The binder covered a largely helical face of an AraC family transcriptional regulator, where hydrophobic side chains lay among charged ones, together with an adjoining acidic loop and a stretch near the C-terminus. The binder was a nanobody of 119 residues, numbered here sequentially along the chain, as is the target. All structures and binding outcomes were estimated by computation, and none was measured.

Target sequence: MDNGLTRDRTAEMIGTNRTYLSRVINEKTGMSFVNYLNSYRIEKALEILSDTDDDTPLKAIGPAVGFSSMSTFYKLFQEKVGMTPTKYRQKIIEISKNDNLTKSA

Starting nanobody: QVQLVESGGGLVQPGGSLRLSCAASGSSSSFIRWGWYRQAPGEQRESVASMRSSGRIRYADSVKGRFTISRDNAKNTVALQMNSLKPEDTAVYYCHAADIIGFKLQHYWGQGTQVTVSS

In silico complex, binder last:
Amino acid sequence: MDNGLTRDRTAEMIGTNRTYLSRVINEKTGMSFVNYLNSYRIEKALEILSDTDDDTPLKAIGPAVGFSSMSTFYKLFQEKVGMTPTKYRQKIIEISKNDNLTKSA
Amino acid sequence: QVQLVESGGGLVQPGGSLRLSCAASGSSSSFIRWGWYRQAPGEQRESVASMRSSGRIRYADSVKGRFTISRDNAKNTVALQMNSLKPEDTAVYYCHAADIIGFKLQHYWGQGTQVTVSS
């Protein structure tokens, strides 16, 4: 039984078993360990950026979700989400102001 | 095919209590956020309470100390306990949930349940 936080913690704590974790992740998801980890980190960044009540500064979001480099964070976010973190947050704020929350489809 | 269904709304006297419940159905296992919003006639919809998957909870200032959001993971439901109700709490209350699918934020809304606080 494996939760997302448990997998991240296990990989961080065990370090030396990275090869084993890479194999399991690749077998279950078709992704490299690094790609899987970065996908999870980008999802966590999306959680923060999508919350209009969360005022975490943009410069703090990358480190908070595990990136050591802001340029890497921005590059991967753009690659996976299709826009920069800055533009994403601006868009969420603009939607919140203009639409006042629409019905789900 | 996630669907949110609210229940527990109704007419209550000032000072009374109501408990709203929202049940999620469909294949979604877990949301990153649950919330309650309300909209009174002629007003913009406003956030009342929210809960993140981390357990972080936020309330609107107008309801702090009177309303409590809670979650029952076993039943996949979220509830809003509303105590010390006032006429200004009269509104349609909407359940909200969000999830991230394919790096996109997906929002789900219930149809709303009416709460009326009147003598």

At the start, the binder's CDR3 lay against the helical face, with F103 on target S39, I42, E43, L46, K80 and V81, I100 on target L46 and E47, and L105 on target S50. Binder I32 in CDR1 rested on target E47, R52 in CDR2 formed a salt bridge with target D51, and framework W109 met target T102 and S104. In each round a script made one or more swaps in the parent sequence, meaning the best design up to then. Every swap names a binder position.

The first round combined I32V, R58G and I100L. The two isoleucines had rested on target E47, I100 also on L46, while R58 in CDR2 had only grazed target D53. Predicted binding under these swaps was impaired. The variant had no reliable placement on the target. Shortening one isoleucine and reshaping the other may have loosened the fit, but glycine could also have unsettled CDR2.

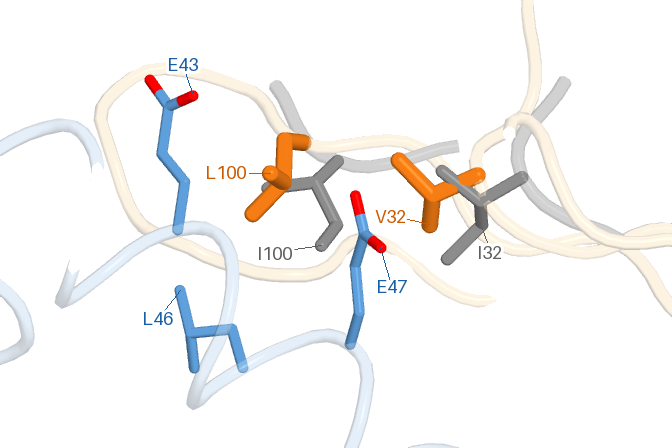
I100L and I32V beside target E43, L46 and E47, with old side chains in gray, new ones in orange and target residues in blue. In every panel, a dashed line is a polar contact in that particular model; the text goes by what most predictions agree on, which may be fewer bonds.

Next came S53R and R56T in CDR2, where the serine had brushed target E47 and the arginine target D54. Predicted binding after the pair was improved, and this became the parent sequence. The binder shifted, and R53 formed a salt bridge with E47 despite lying near the like charge of target K44, while T56 made no lasting contact. The long cationic side chain reaching an acid was a plausible source of the gain, although neither swap was tried alone.

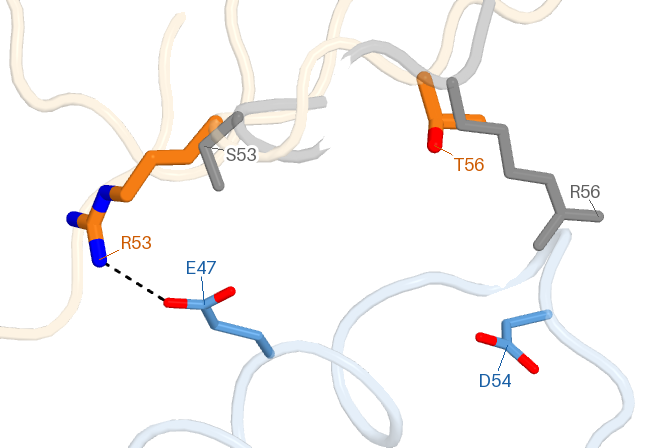
S53R and R56T with target E47 and D54.

F103L changed the CDR3 residue that lay across target S39, I42, E43, L46 and K80. For predicted binding, the swap was strongly detrimental. No dependable pose emerged. Leucine kept the hydrophobic character, so the loss suggested that this patch needed the size or flat shape of the ring.

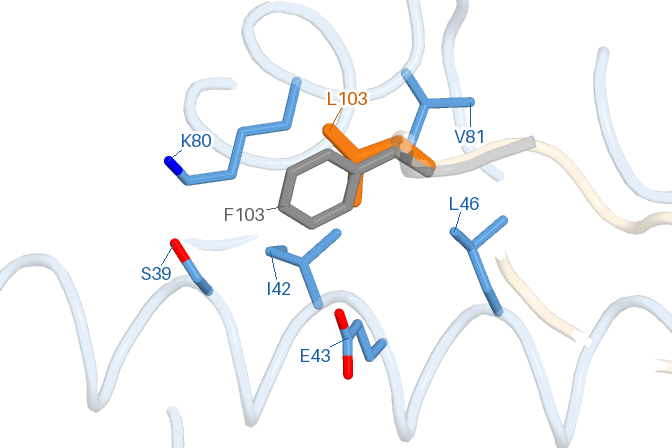
F103L, laid onto the earlier pose, with target S39, I42, E43, L46, K80 and V81.

T56R and R58K were then made together. T56 had no steady partner, whereas R58 now lay against target D53 and hydrogen-bonded to its backbone. The prediction placed this variant below the parent sequence. Its position on the target was uncertain. Lysine may have been a poor stand-in for arginine's hydrogen-bonding group, but the return of arginine at 56 could equally have been responsible.

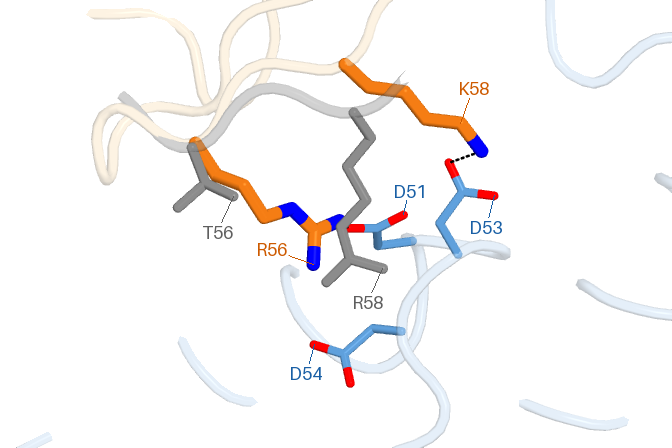
R58K and T56R with target D51, D53 and D54.

I100R and L105I altered the CDR3 residues on either side of F103, the first touching target L46 and E47 and the second target S50. This variant was expected to bind much less strongly than the parent sequence. It found no convincing pose. Arginine might have paired with E47, but it also put a charge beside the hydrophobic L46, and isoleucine moved the branch point at 105. Either could have spoiled the packing.

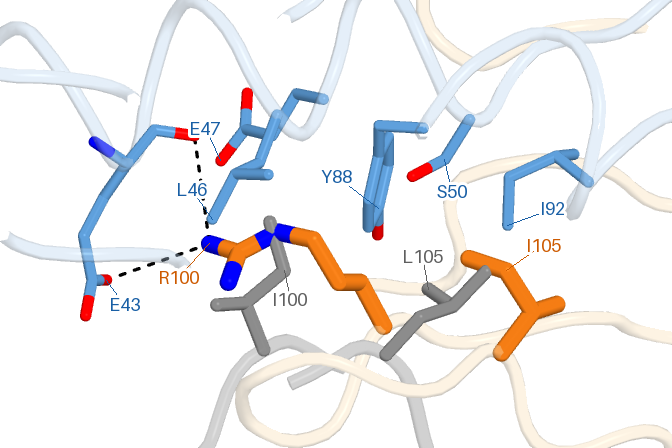
I100R and L105I with target E43, L46, E47, S50, Y88 and I92.

I32F replaced the CDR1 isoleucine resting on target E47. Modelled binding under I32F was greatly improved, and the swap was carried forward. F32 still lay on E47, but the binder shifted and its R33 gained salt bridges to target D51 and D53, while binder D99 came near the like charge of E47. The broad ring probably covered the glutamate's aliphatic stem better and seated CDR1 where it could reach the acidic loop.

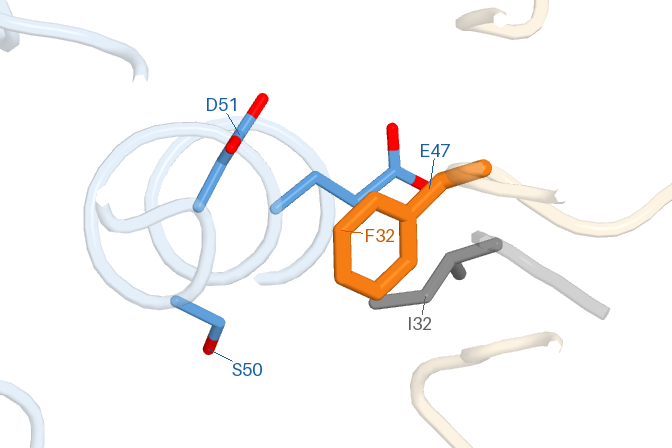
I32F with target E47, S50 and D51.

S30R changed a CDR1 serine that had no consistent target contact. After this swap, computed binding was reduced. The arginine found no steady partner either, so the contacts did not explain the loss.

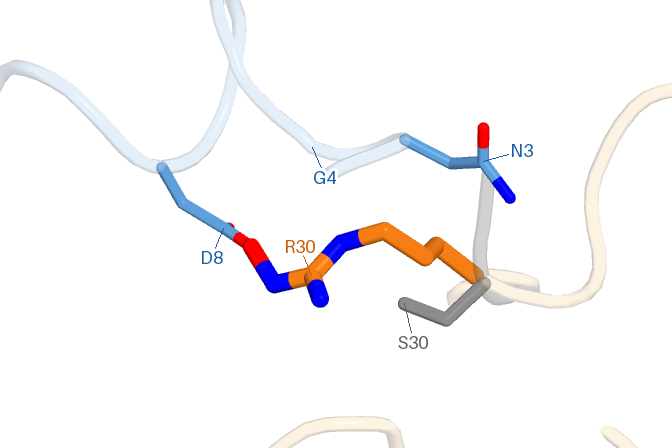
S30R, with the old binder laid onto the new pose, and target N3, G4 and D8.

R33K exchanged the CDR1 arginine that bridged target D51 and D53. For predicted binding, it was about neutral, and the parent sequence stayed as it was. Lysine held only the bridge to D51, and binder H107 lost its contact with target L101. Keeping a positive charge by the acidic loop appeared to be enough.

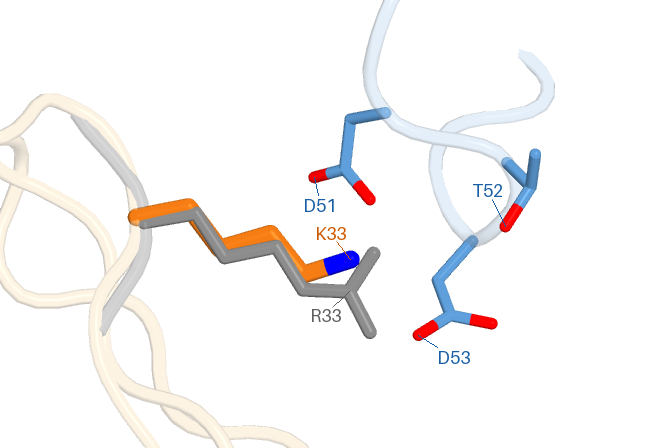
R33K with target D51, T52 and D53.

R33K was then combined with R58N and H107Q. R33 had bridged target D51 and D53, R58 had held D53 by packing, a salt bridge and a backbone hydrogen bond, and H107 in CDR3 had rested on target L101. Modelling placed the trio above the parent sequence, and all three swaps were kept. In a shifted pose, K33 reached both aspartates, N58 only skimmed D53, Q107 lightly touched target I95 and D99, and framework Q44 settled on L101. Since R33K alone had been neutral, the gain probably needed one or both of the other swaps, perhaps by letting the binder reseat. The close hold of R58 on D53 was evidently dispensable in this setting.

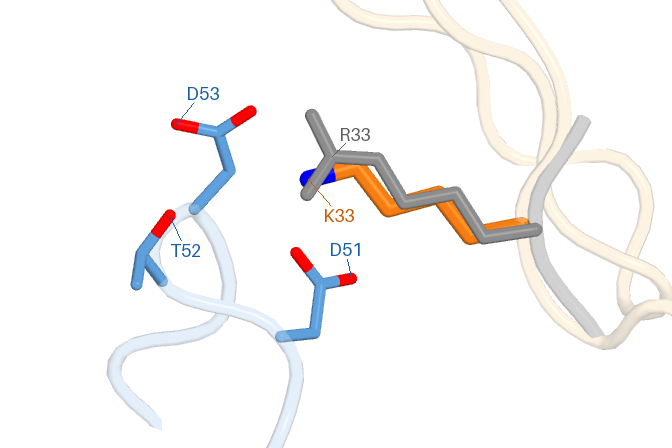
R33K, from the three-swap variant, with target D51, T52 and D53.

F32N and F103H replaced two phenylalanines, F32 on target E47 and S50, and F103 on the patch around target I42 and L46. The variant was predicted to bind far less strongly than the parent sequence. No trustworthy pose remained. Both replacements were smaller and more polar, which probably cost nonpolar packing at one or both sites.

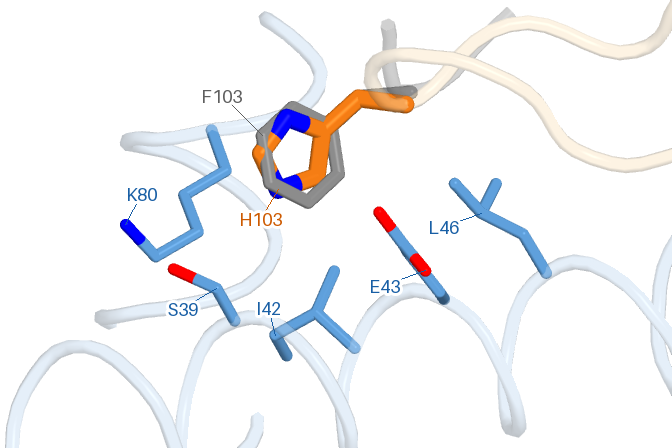
F103H, laid onto the earlier pose, with target S39, I42, E43, L46 and K80.

The next round joined F32H, S50N and L105V. F32 had lain on target E47 and S50, the binder's own S50 in CDR2 had grazed target D53, and L105 had touched target S50. Predicted binding under this set was severely impaired. The binder could not be placed reliably. A more polar ring and a shorter aliphatic side chain may have uncovered the surface around target S50, though no single swap could be blamed.

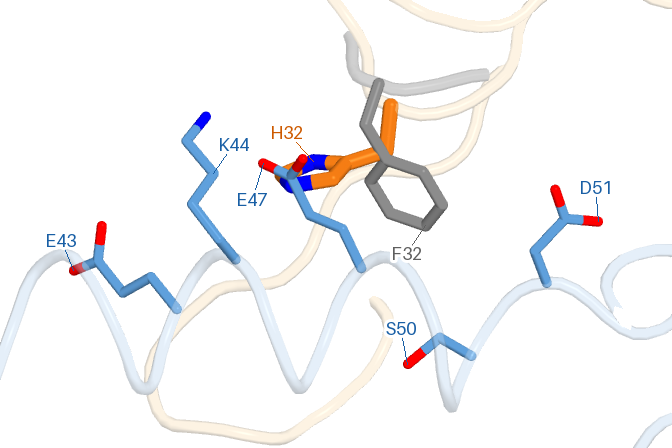
F32H, laid onto the earlier pose, with target E43, K44, E47, S50 and D51.

F32Y and F103I added a hydroxyl to the ring on target E47 and S50 and removed the ring from the I42 and L46 patch. Expected binding after these swaps fell sharply. The model gave no settled pose. Given the earlier F103L result, losing the ring at 103 could have been sufficient, which left tyrosine at 32 unjudged.

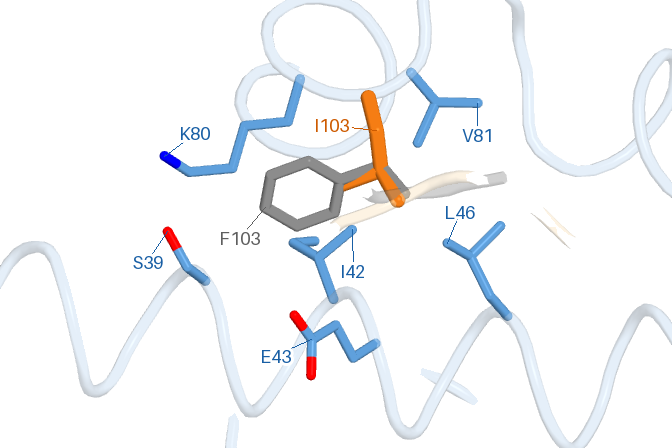
F103I with target S39, I42, E43, L46, K80 and V81.

F32R, made alone, put a positive charge in place of the ring on target E47 and S50. For modelled binding, it was highly detrimental. R32 lay against target E43 and E47 and formed salt bridges with both, close to the like charge of target K44. Binder K33 gained packing on target D51, and binder Y37 and S47 gained hydrogen bonds to target T52 and D53 respectively. However, binder R53 lost its bridge to E47 and Q44 left target L101. The new arginine seemed to compete with R53 for the same acid while giving up the ring's packing, a reminder that added salt bridges need not improve an interface.

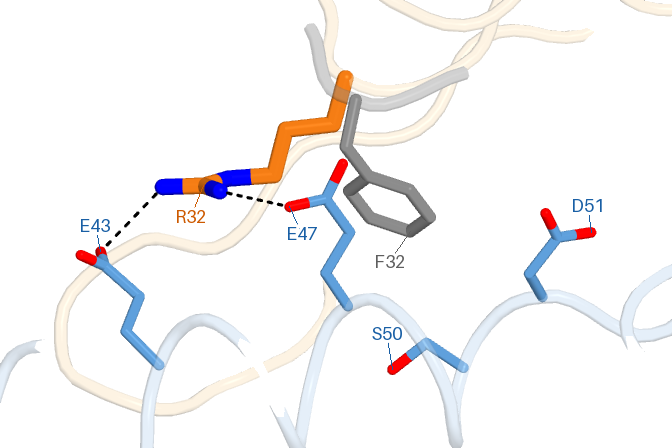
F32R with target E43, E47, S50 and D51.

F103S cut back the side chain that spanned target S39, I42, E43, L46 and K80. The computation put it far below the parent sequence. No credible pose was found. A small polar residue presumably left the patch bare, in keeping with the need for a large nonpolar surface there.

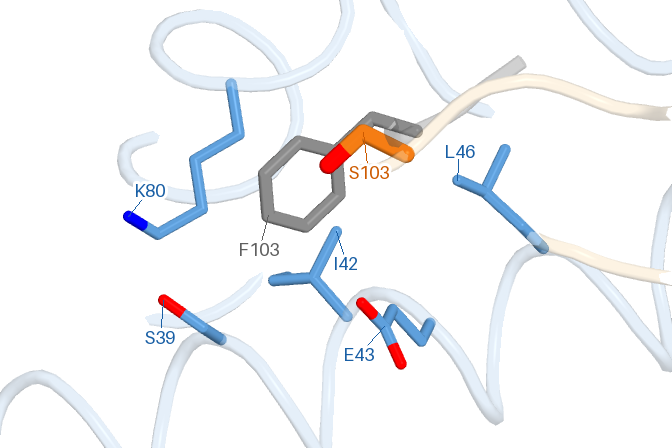
F103S, laid onto the earlier pose, with target S39, I42, E43, L46 and K80.

F103T and L105D changed both the ring on that patch and the leucine on target S50. The variant was expected to bind much more weakly than the parent sequence. The binder took a different pose, in which neither new residue kept a steady contact. CDR3 had probably lost its hydrophobic anchor, and an aspartate may also have been unwelcome on so acidic a surface.

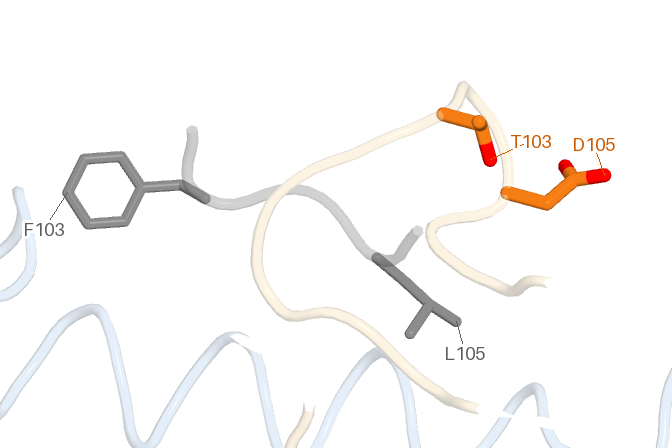
F103T and L105D, with the old binder laid onto the new pose and no target residue close enough to be drawn.

F32H and I100F altered two residues that shared target E47, with F32 also touching target S50 and I100 target L46. Computed binding under the pair was badly impaired. The pose was again uncertain. Histidine may have packed less well than phenylalanine, or a ring at 100 may have crowded its neighbours.

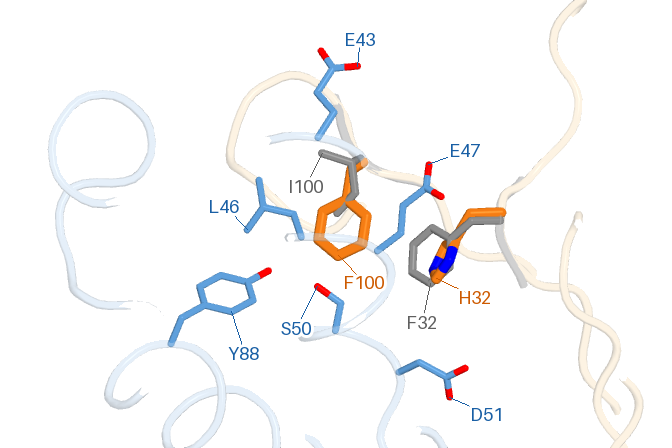
I100F and F32H, laid onto the earlier pose, with target E43, L46, E47, S50, D51 and Y88.

F32Y, K33R and F103L together changed the ring on target E47 and S50, the lysine bridging target D51 and D53, and the ring on the I42 and L46 patch. Predicted binding after the three was greatly reduced. No firm placement resulted. F103L was the likeliest cause, since it had been damaging alone, whereas arginine at 33 had served in an earlier parent sequence.

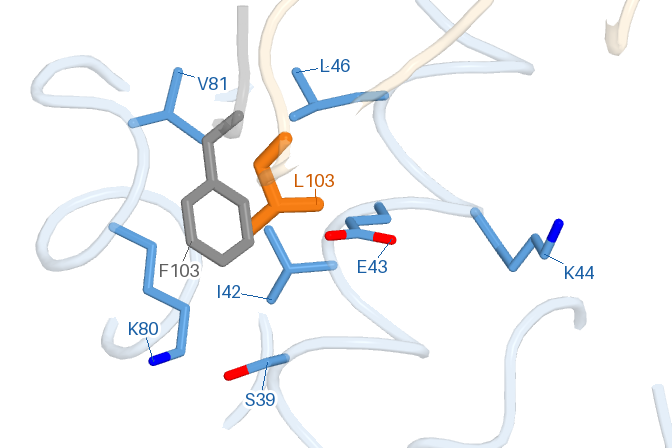
F103L, laid onto the earlier pose, with target S39, I42, E43, K44, L46, K80 and V81.

S50R lengthened the binder's CDR2 serine, which had just reached target D53. For predicted binding, the swap was roughly neutral, and it was not kept. R50 lay against D53 and formed a salt bridge with it, while binder K33 and R52 gained packing on target D51 and D53 respectively. Those two already paired with both aspartates, so a further cation may have had little to add.

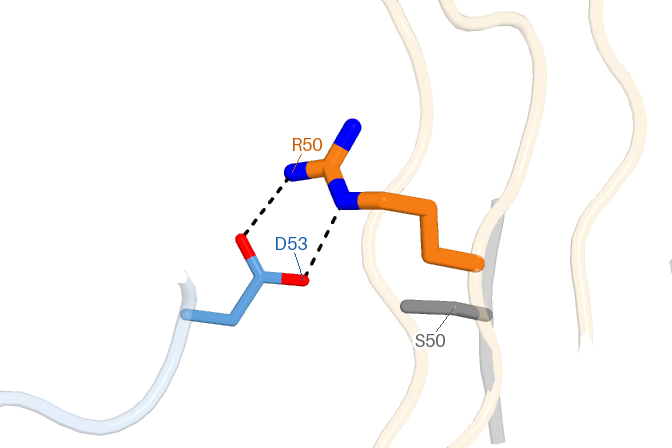
S50R with target D53.

The best design overall carried I32F, R33K, S53R, R56T, R58N and H107Q. It had a confidently modelled interface and was predicted to bind far better than the start.

Final nanobody: QVQLVESGGGLVQPGGSLRLSCAASGSSSSFFKWGWYRQAPGEQRESVASMRRSGTINYADSVKGRFTISRDNAKNTVALQMNSLKPEDTAVYYCHAADIIGFKLQQYWGQGTQVTVSS

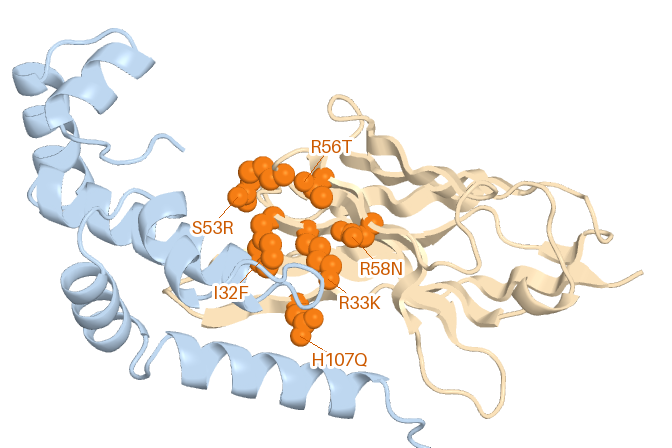
The whole final complex, with the target in pale blue, the binder in pale orange and the side chains that differ from the start as orange spheres.

On this target, the predictions favored two phenylalanines on the helical face. Binder F103 covered target S39, I42, E43, L46 and K80, and every variant without it fared much worse, including those with leucine or serine as the only change. Binder F32, on target E47 and S50, clearly outdid both isoleucine and arginine, while the other residues there were tried only in combination. The aliphatic I100 on target L46 and E47, and L105 on target S50, looked worth keeping, although their replacements were never isolated.

Around this core, the predictions favored positive charges with an acid to pair with: binder R53 for target E47, and R52 plus lysine or arginine at 33 for target D51 and D53. The binder's framework Q44 lay on target N100 and L101, and its R45 hydrogen-bonded to the backbone of target D99 and N100, though neither position was varied. The changes to avoid were shrinking either ring, making it polar or charged, and adding an arginine with no partner, as at 30. Further charge at the already paired acidic loop brought no predicted gain.